Designing a minibinder against a Lacticaseibacillus flavodoxin-like domain-containing protein

Target sequence: MRTCVEVDFKVYTGFVDQKGGITMQDTLVVYFSASGTTKRAAETLAKLLGADIAPLQPVEAYSQQYDQIVARGEQEKDQDSRPALEPLSVNLKQYRTIYVGFPTWWSQPPQVIDTFFETVHLADKLIVPFTTSMTSTINDSWATLQQLATTAQASLQPGLTANSTAAIREFIQ

Starting binder sequence: QDDEEYLNEIEEGMFELLAAIREYRKAVERGSSSSEQRRLLRDVRRQARALRRAFNDFIRYVRRRYQ

A model of the two together, with the target as the first chain:
Amino acid sequence: MRTCVEVDFKVYTGFVDQKGGITMQDTLVVYFSASGTTKRAAETLAKLLGADIAPLQPVEAYSQQYDQIVARGEQEKDQDSRPALEPLSVNLKQYRTIYVGFPTWWSQPPQVIDTFFETVHLADKLIVPFTTSMTSTINDSWATLQQLATTAQASLQPGLTANSTAAIREFIQ
Amino acid sequence: QDDEEYLNEIEEGMFELLAAIREYRKAVERGSSSSEQRRLLRDVRRQARALRRAFNDFIRYVRRRYQ
């Protein structure tokens, strides 16, 4: 029989890293990435948080060719479309905090992010948005994200521009 | 890993420059106002300058490796 001290220590150390009131055990990182840049940022973020990670996978995959990615993104924006997403590989019920990552396209999130907020049950979740972009910041997407989170009955939290490991570390410290 | 961070920024800049060029081309094709066309062209220039800086930063970084 295990001693009560060993059991208590394992349970206690599972909650020791509570930075700013957010626990690592109930946090998920989801992301959309067409070229891989946002995926790399999401992986770094999940590793540093000790969080689970899952991709948002469009039913119709984006091309690997940049001109085709741009052309499709433009069409989706201009038509205000909702590209379909595959079901998430994880159950969201266990996560209180969801980091949502995306590249900035035309000063807003890609339309697959609209699909995520509109089709996934996010009520009462804390949403921490993050983006990667050469010339945009998370502030460019802020008004859109406020509208999406409000409609989803989620709580939008301050987000970050996750262009470097240093920026990610600064945010989560 | 550091190479990938520089290359990732360059790749994001390529998307953003192409997007800006497409917006400008559409404005010209549709005969949008001169002020709108000039605004969009300024955005193309801004994106091109940012991408050039990112590329120069990457090259400077890589050159330090070979000194």

All structures and outcomes described here are computed predictions, and none has been measured.

Q: In the binder's first helix, Ala19 rests against the target's Trp106; in its second, Ala54 only grazes the target's Met134. Should Ala19Arg + Ala54Glu be avoided?

A: Yes, predicted binding drops sharply, and the starting design stays. The binder can no longer be placed reliably, so there are no new contacts to read. Long, charged side chains may fit poorly beside these nonpolar residues, but either change could be responsible.

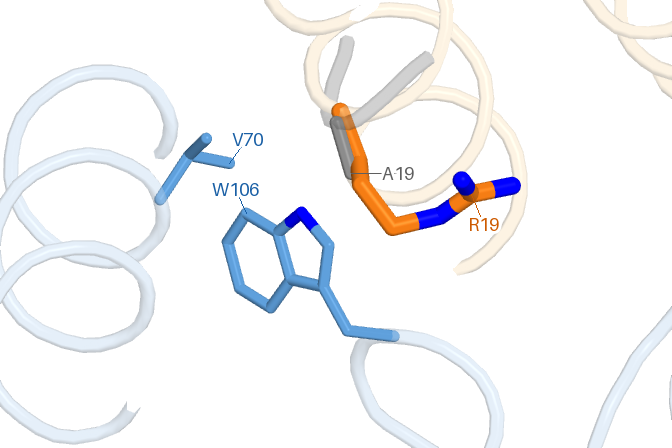
Ala19Arg near the target's Val70 and Trp106, with the old side chain gray, the new one orange and target residues blue, as in every close-up. In every panel, a dashed line is a polar contact in that particular model; a bond that most other predictions lack is treated as absent in the text.

Q: Binder Lys26, in the first helix, forms salt bridges with the target's Glu74 and Asp78, close to the like charge of Lys77. Is the target expected to be bound less tightly after Lys26Arg?

A: No, about equally tightly in the prediction, and Lys26 stays. Arginine keeps the salt bridges and leans against Glu74, but is still near Lys77. Either positive side chain seems to serve.

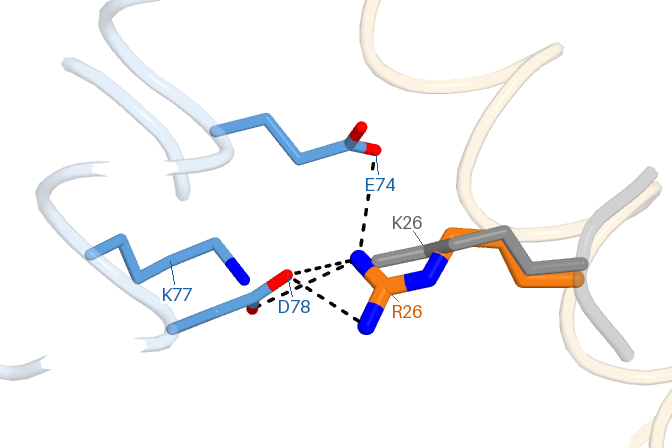
Lys26Arg with the target's Glu74, Lys77 and Asp78.

Q: In the binder's first helix, Glu11 touches and hydrogen-bonds to the target's Tyr66, and Glu12 does the same with Thr37. Does Glu11Asp + Glu12Gln hurt or help predicted binding?

A: Neither, and the pair is dropped. Asp11 keeps the Tyr66 contacts. Gln12 leaves Thr37, bonding to the target's Thr104 backbone and touching Ser133 and Met134, while binder Glu16 loses its bond to Ser133. Gains and losses may cancel.

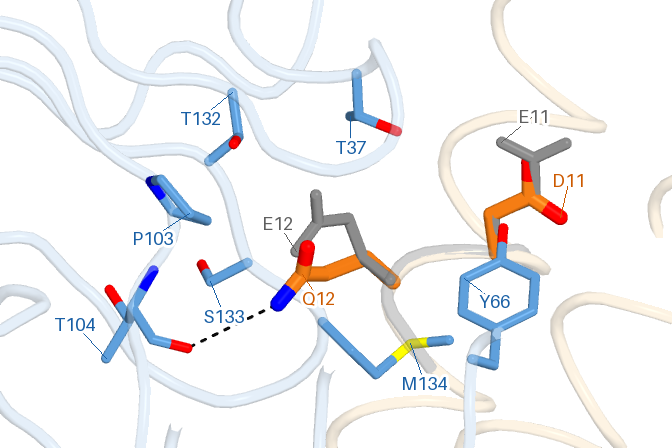
Glu11Asp + Glu12Gln with target residues including Thr37, Tyr66, Thr104, Ser133 and Met134.

Q: Midway along the binder's first helix, Phe15 nestles against the target's Ile69, Val70, Trp105 and Trp106, and Leu18 against Tyr66 and Val70. What is the predicted impact of Phe15Leu + Leu18Tyr on binding strength?

A: Computed binding strength decreases, so the starting design stays. Leu15 reaches neither tryptophan, and Tyr18 loses Tyr66. Poorer coverage of this hydrophobic patch is a likely cause, though the blame cannot be divided.

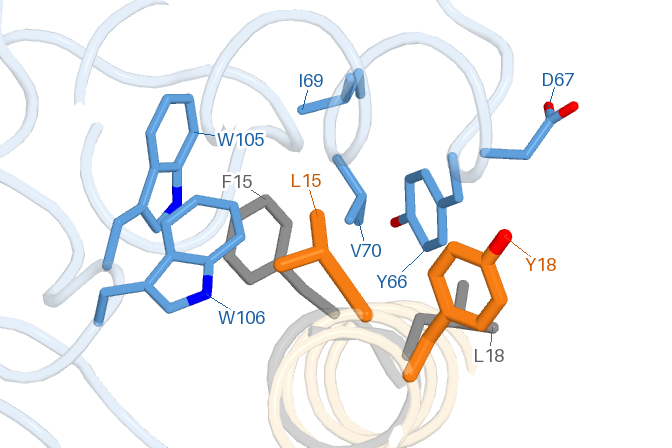
Phe15Leu + Leu18Tyr with the target's Tyr66, Ile69, Val70, Trp105 and Trp106.

Q: Binder Glu4, early in the first helix, just brushes the target's Arg40. Further along, Glu23 touches and hydrogen-bonds to the target's Trp106 and pairs with Lys77, though near the negative Glu74. Should Glu4Lys + Glu23Phe be avoided?

A: Yes, modelled binding falls steeply, and both changes are discarded. No dependable bound arrangement emerges. Phenylalanine cannot make the polar contacts of Glu23, and lysine may repel Arg40; either could matter.

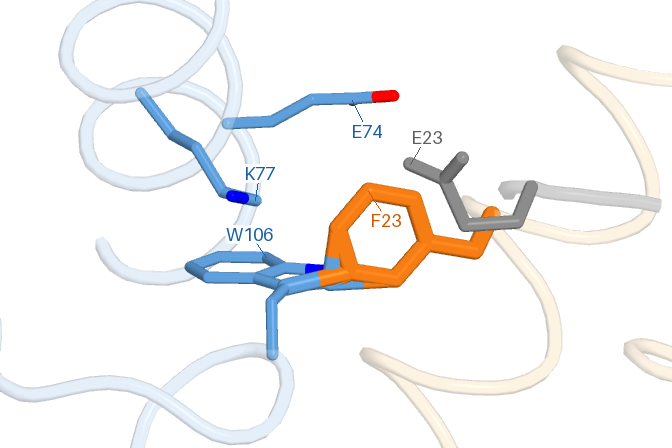
Glu23Phe with the target's Glu74, Lys77 and Trp106.

Q: Binder Phe15 covers the target's Ile69, Val70, Trp105 and Trp106, while Gln47, in the second helix, touches and hydrogen-bonds to Thr135. Will the modelled grip be looser after Phe15Ile + Gln47Asn?

A: No, it is predicted to be far tighter, and this becomes the best design so far. Ile15 gives up Trp106 but adds Tyr66, and Asn47 keeps the Thr135 bond. Binder Asn8 and Glu9 gain backbone hydrogen bonds with the target's Ser35 and Thr37. The helix may seat better, though neither change can be credited alone.

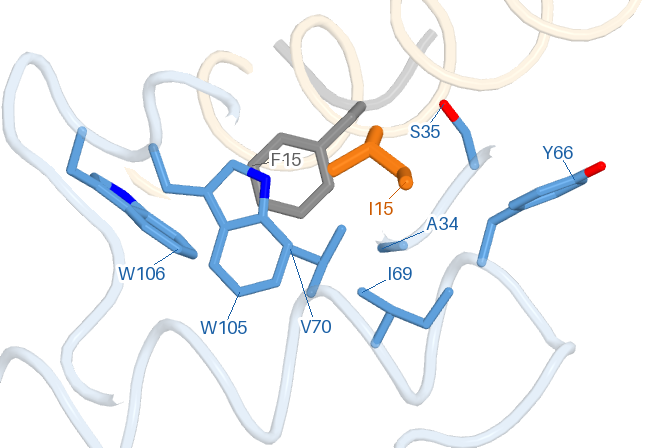
Phe15Ile with target residues including Tyr66, Ile69, Val70, Trp105 and Trp106.

Q: Binder Glu11 still touches and bonds to the target's Tyr66, while Glu12 now lies against Thr37 and Thr132, bonding to the latter. Does Glu11Leu + Glu12Gln hurt or help in the prediction?

A: It helps predicted binding, and both changes carry forward. Leu11 trades its hydrogen bond for nonpolar contact with Ser35 and Tyr66; Gln12 keeps the Thr132 bond and reaches Ser133. Binder Glu5 gains a salt bridge with the target's Arg40, although Asn8 loses its Ser35 bond and Ile15 slips off Trp105. Leucine plausibly suits the tyrosine ring, but its effect is not isolated.

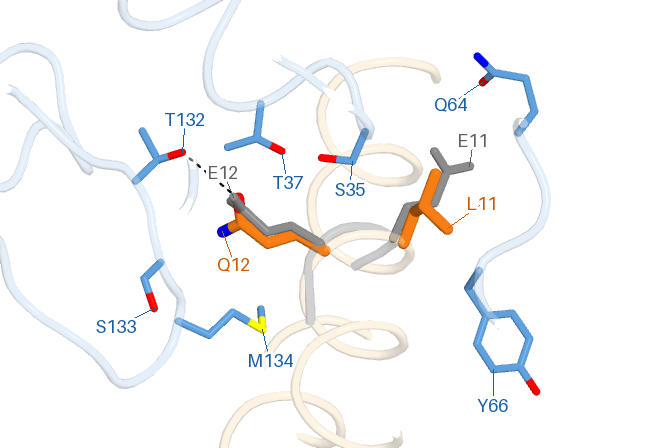
Glu11Leu + Glu12Gln with target residues including Ser35, Thr37, Tyr66, Thr132 and Ser133.

Q: Binder Glu16, in the first helix, lies along a target loop, hydrogen-bonding to Ser133 and the backbone of Met134 and Thr135. Binder Arg39, in the second helix, has no lasting target contact. How does Glu16Asp + Arg39Ala affect computed binding strength?

A: Predicted strength decreases, and neither change is kept. Asp16 only skims the loop, probably because it is shorter, and Ala39 makes no lasting contact either. Binder Gln12 switches its bond from the target's Thr132 to Ser35.

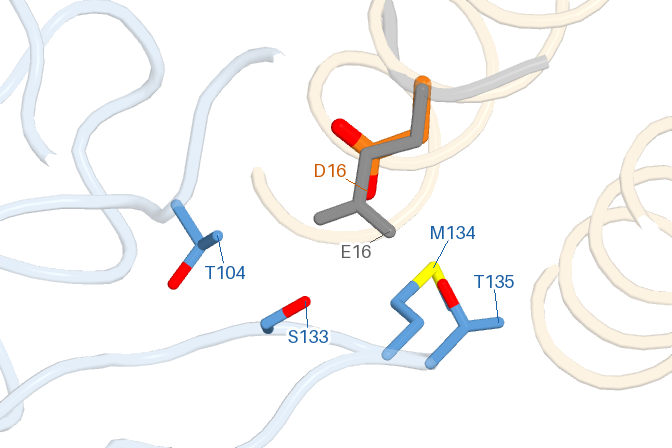
Glu16Asp with the target's Thr104, Ser133, Met134 and Thr135.

Q: Binder Arg46, in the second helix, makes glancing contact with the target's Thr135. Should Arg46Lys be avoided?

A: Not necessarily; it is predicted to be neutral, and Arg46 stays. Lysine settles against Thr135 with the same charge, apparently adding little.

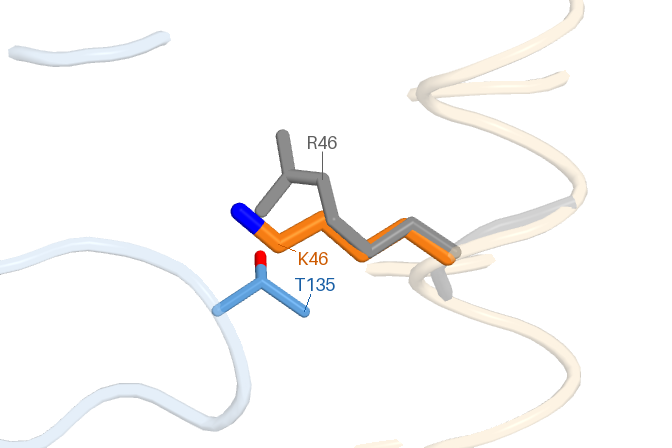
Arg46Lys beside the target's Thr135.

Q: Binder Glu9, in the first helix, only brushes the target's Thr37 and Met134. Is the target expected to be held less tightly after Glu9Gln?

A: No, about as tightly in the model, and Glu9 stays. Glutamine is just as peripheral, suggesting that this charge matters little. Binder Gln12 gains a bond to Thr37 without evident benefit.

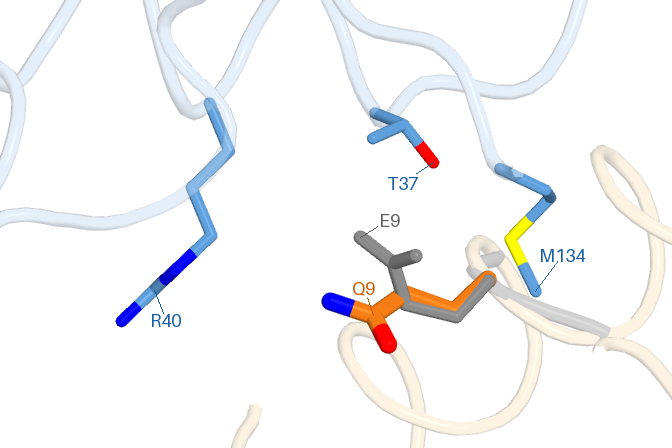
Glu9Gln with the target's Thr37, Arg40 and Met134.

Q: Binder Glu16 bonds to the target's Ser133 and the Met134 and Thr135 backbone. Does Glu16Asp alone hurt or help modelled binding?

A: It hurts predicted binding, so Glu16 stays. Aspartate again loses those bonds, and binder Gln12 loses its bond to the target's Thr132. Shortening this side chain is thus enough to explain the earlier decline with Arg39Ala.

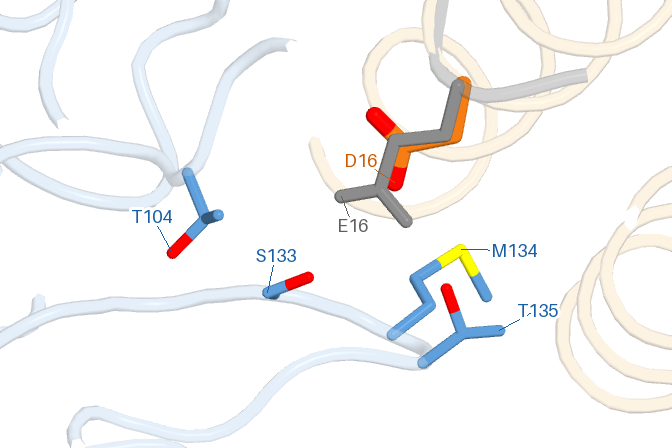
Glu16Asp with the target's Thr104, Ser133, Met134 and Thr135.

Q: Binder Ala19 touches only the target's Trp106. What is the computed impact of Ala19Ile on binding strength?

A: Predicted strength increases, making this the best design so far. Ile19 reaches the target's Val70 and Trp105 as well as Trp106. Binder Ile15 regains Trp105, and Arg22 now touches Val70. Isoleucine seems to fill hydrophobic space that alanine left open and that charged arginine may have suited poorly.

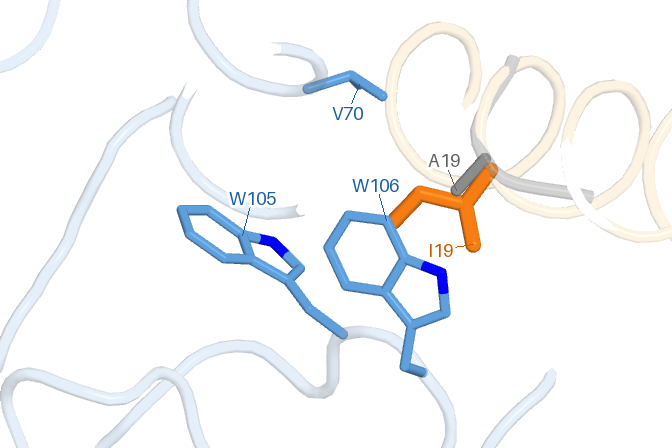
Ala19Ile with the target's Val70, Trp105 and Trp106.

Q: Binder Arg65, ending the second helix, and Gln67, in the tail, make no persistent target contact. Should Arg65Lys + Gln67Leu be avoided?

A: Not necessarily; computed binding hardly moves, and the pair is not kept. Both remain off the interface, which probably explains it, though binder Gln12 picks up contact with the target's Met134.

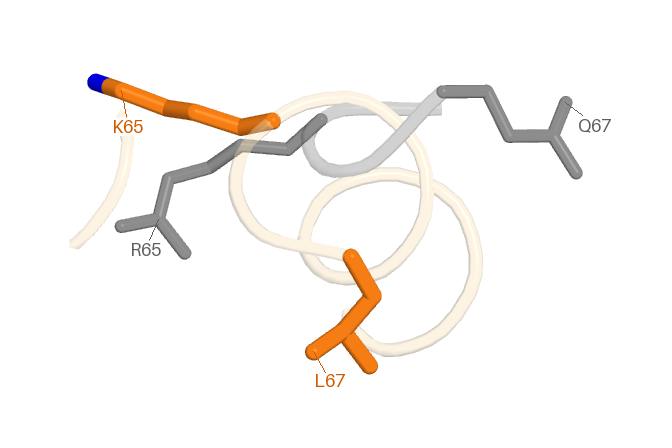
Arg65Lys + Gln67Leu, with no target residue near enough to draw.

Q: With Ile19 in place, binder Glu16 bonds to the target's Ser133 and Thr135 and the Met134 and Thr135 backbone. Will the target be bound less tightly in the model after Glu16Asp?

A: No, predicted binding is about equal, and Glu16 stays. This time aspartate still touches Met134 and bonds to its backbone, and binder Glu9 and Gln12 also meet Met134. Perhaps the added packing from Ile19 steadies the helix enough to tolerate a shorter reach.

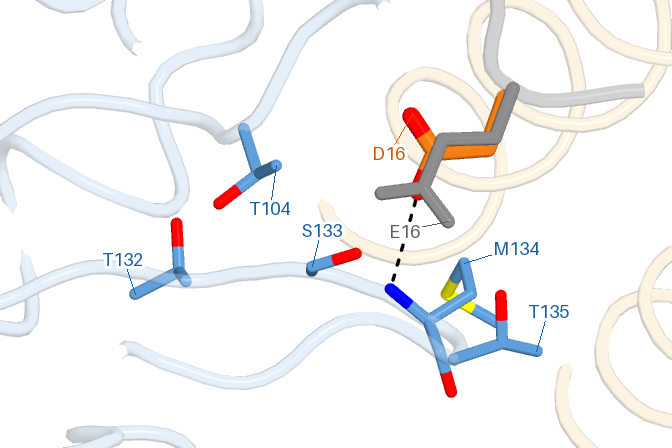
Glu16Asp with the target's Thr104, Thr132, Ser133, Met134 and Thr135.

Q: Binder Arg46 now rests against the target's Thr135. Does Arg46Lys hurt or help predicted binding here?

A: Neither, and Arg46 stays. Lysine makes the same contact, so the two long, positive side chains appear interchangeable.

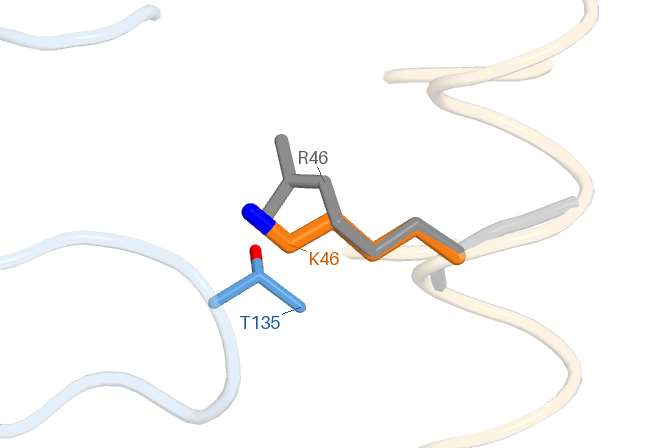
Arg46Lys beside the target's Thr135.

Q: Binder Ile15 sits against the target's Tyr66, Ile69, Val70 and Trp105, and Glu16 bonds to the loop from Ser133 to Thr135. What does Ile15Phe + Glu16Gln do to modelled binding strength?

A: Predicted strength decreases greatly, and the pair is rejected. The binder's position becomes too uncertain to read contacts. Phenylalanine fitted the starting design but might crowd Ile19 now, and neutral glutamine may hold the loop's backbone less well. This trial cannot separate those possibilities.

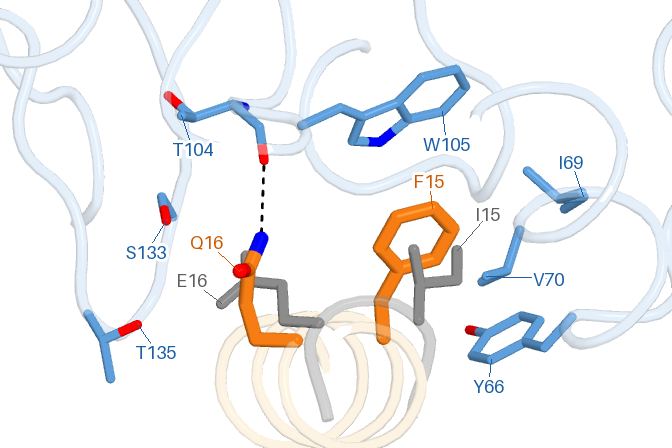
Ile15Phe + Glu16Gln with target residues including Tyr66, Val70, Trp105, Ser133 and Thr135.

Q: Binder Val62, late in the second helix, has no regular contact with the target. Should Val62Leu be avoided?

A: Not necessarily; the prediction is neutral, and Val62 stays. Leucine is also off the interface, so it likely has little to affect.

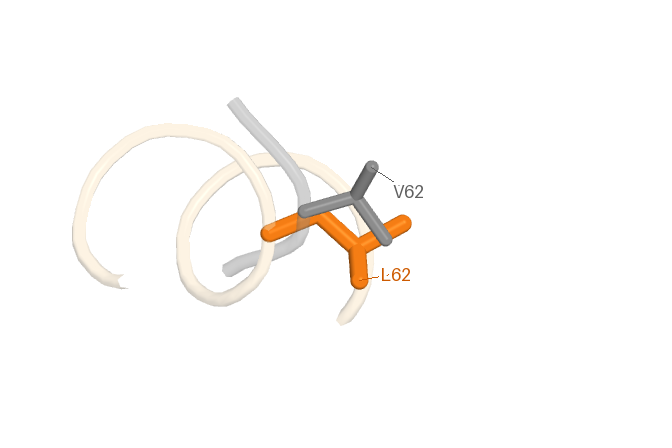
Val62Leu, with no target residue near enough to draw.

Q: Binder Glu16 still holds the target's loop from Ser133 to Thr135, while Arg53, in the second helix, makes no sustained target contact. Is a looser hold expected after Glu16Asp + Arg53Lys?

A: No, the computed hold is about the same, and neither change is kept. Asp16 again retains Met134 and its backbone bond, while Lys53 stays off the interface. Binder Gln12 gains contact with the target's Thr132 and Met134, which may compensate.

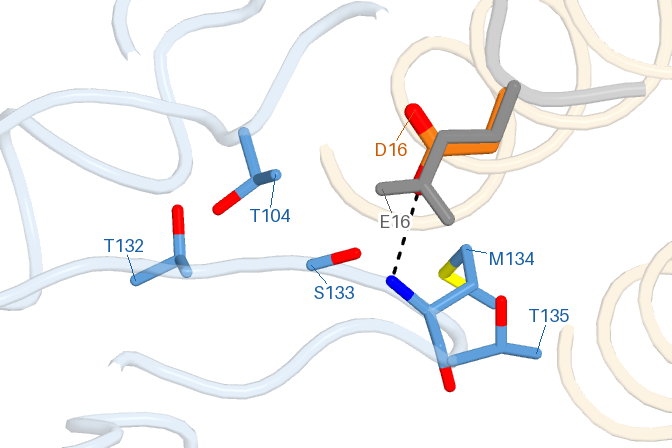
Glu16Asp with the target's Thr104, Thr132, Ser133, Met134 and Thr135.

The best design overall carries Glu11Leu + Glu12Gln + Ile15 in place of Phe15, together with Ala19Ile + Gln47Asn. It is predicted to bind far better than the start, with a confidently modelled interface.

Final binder sequence: QDDEEYLNEILQGMIELLIAIREYRKAVERGSSSSEQRRLLRDVRRNARALRRAFNDFIRYVRRRYQ

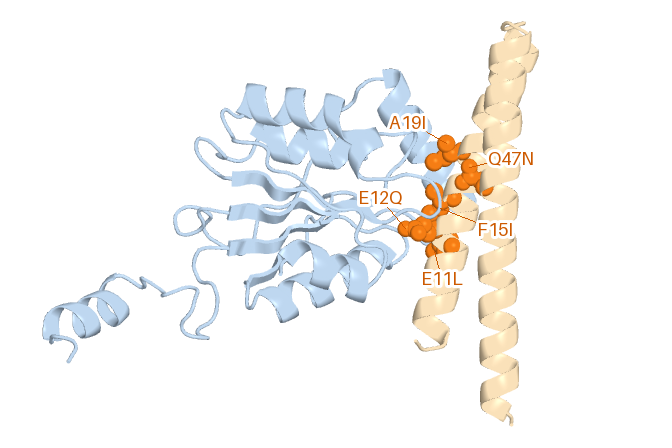
The final complex, with the target pale blue, the binder pale orange and side chains that differ from the start as orange spheres.

The predictions favor a hydrophobic stripe along the binder's first helix: Leu11, Met14, Ile15, Leu18 and Ile19, covering the target's Tyr66, Ile69, Val70, Trp105 and Trp106. Isoleucine at 19 has the clearest support, since it improved the design alone; the other retained changes came in pairs.

Beside that stripe, the predictions favor polar side chains. Binder Gln12 bonds to the target's Thr132, Glu16 to the loop from Ser133 to Thr135, and Asn47 to Thr135. Glutamate is the safer choice at 16, as aspartate was tolerated only once Ile19 was present. At the edges, binder Glu5 pairs with the target's Arg40, Arg22 and Lys26 pair with Glu74, and Glu23 bonds to Trp106. Lysine or arginine serves at 26 and 46, and changes away from the interface offered no predicted gain.

The combinations to avoid are those the predictions disfavor: charges at binder positions 19 and 54, leucine at 15 with tyrosine at 18, lysine at 4 with phenylalanine at 23, and phenylalanine at 15 with glutamine at 16.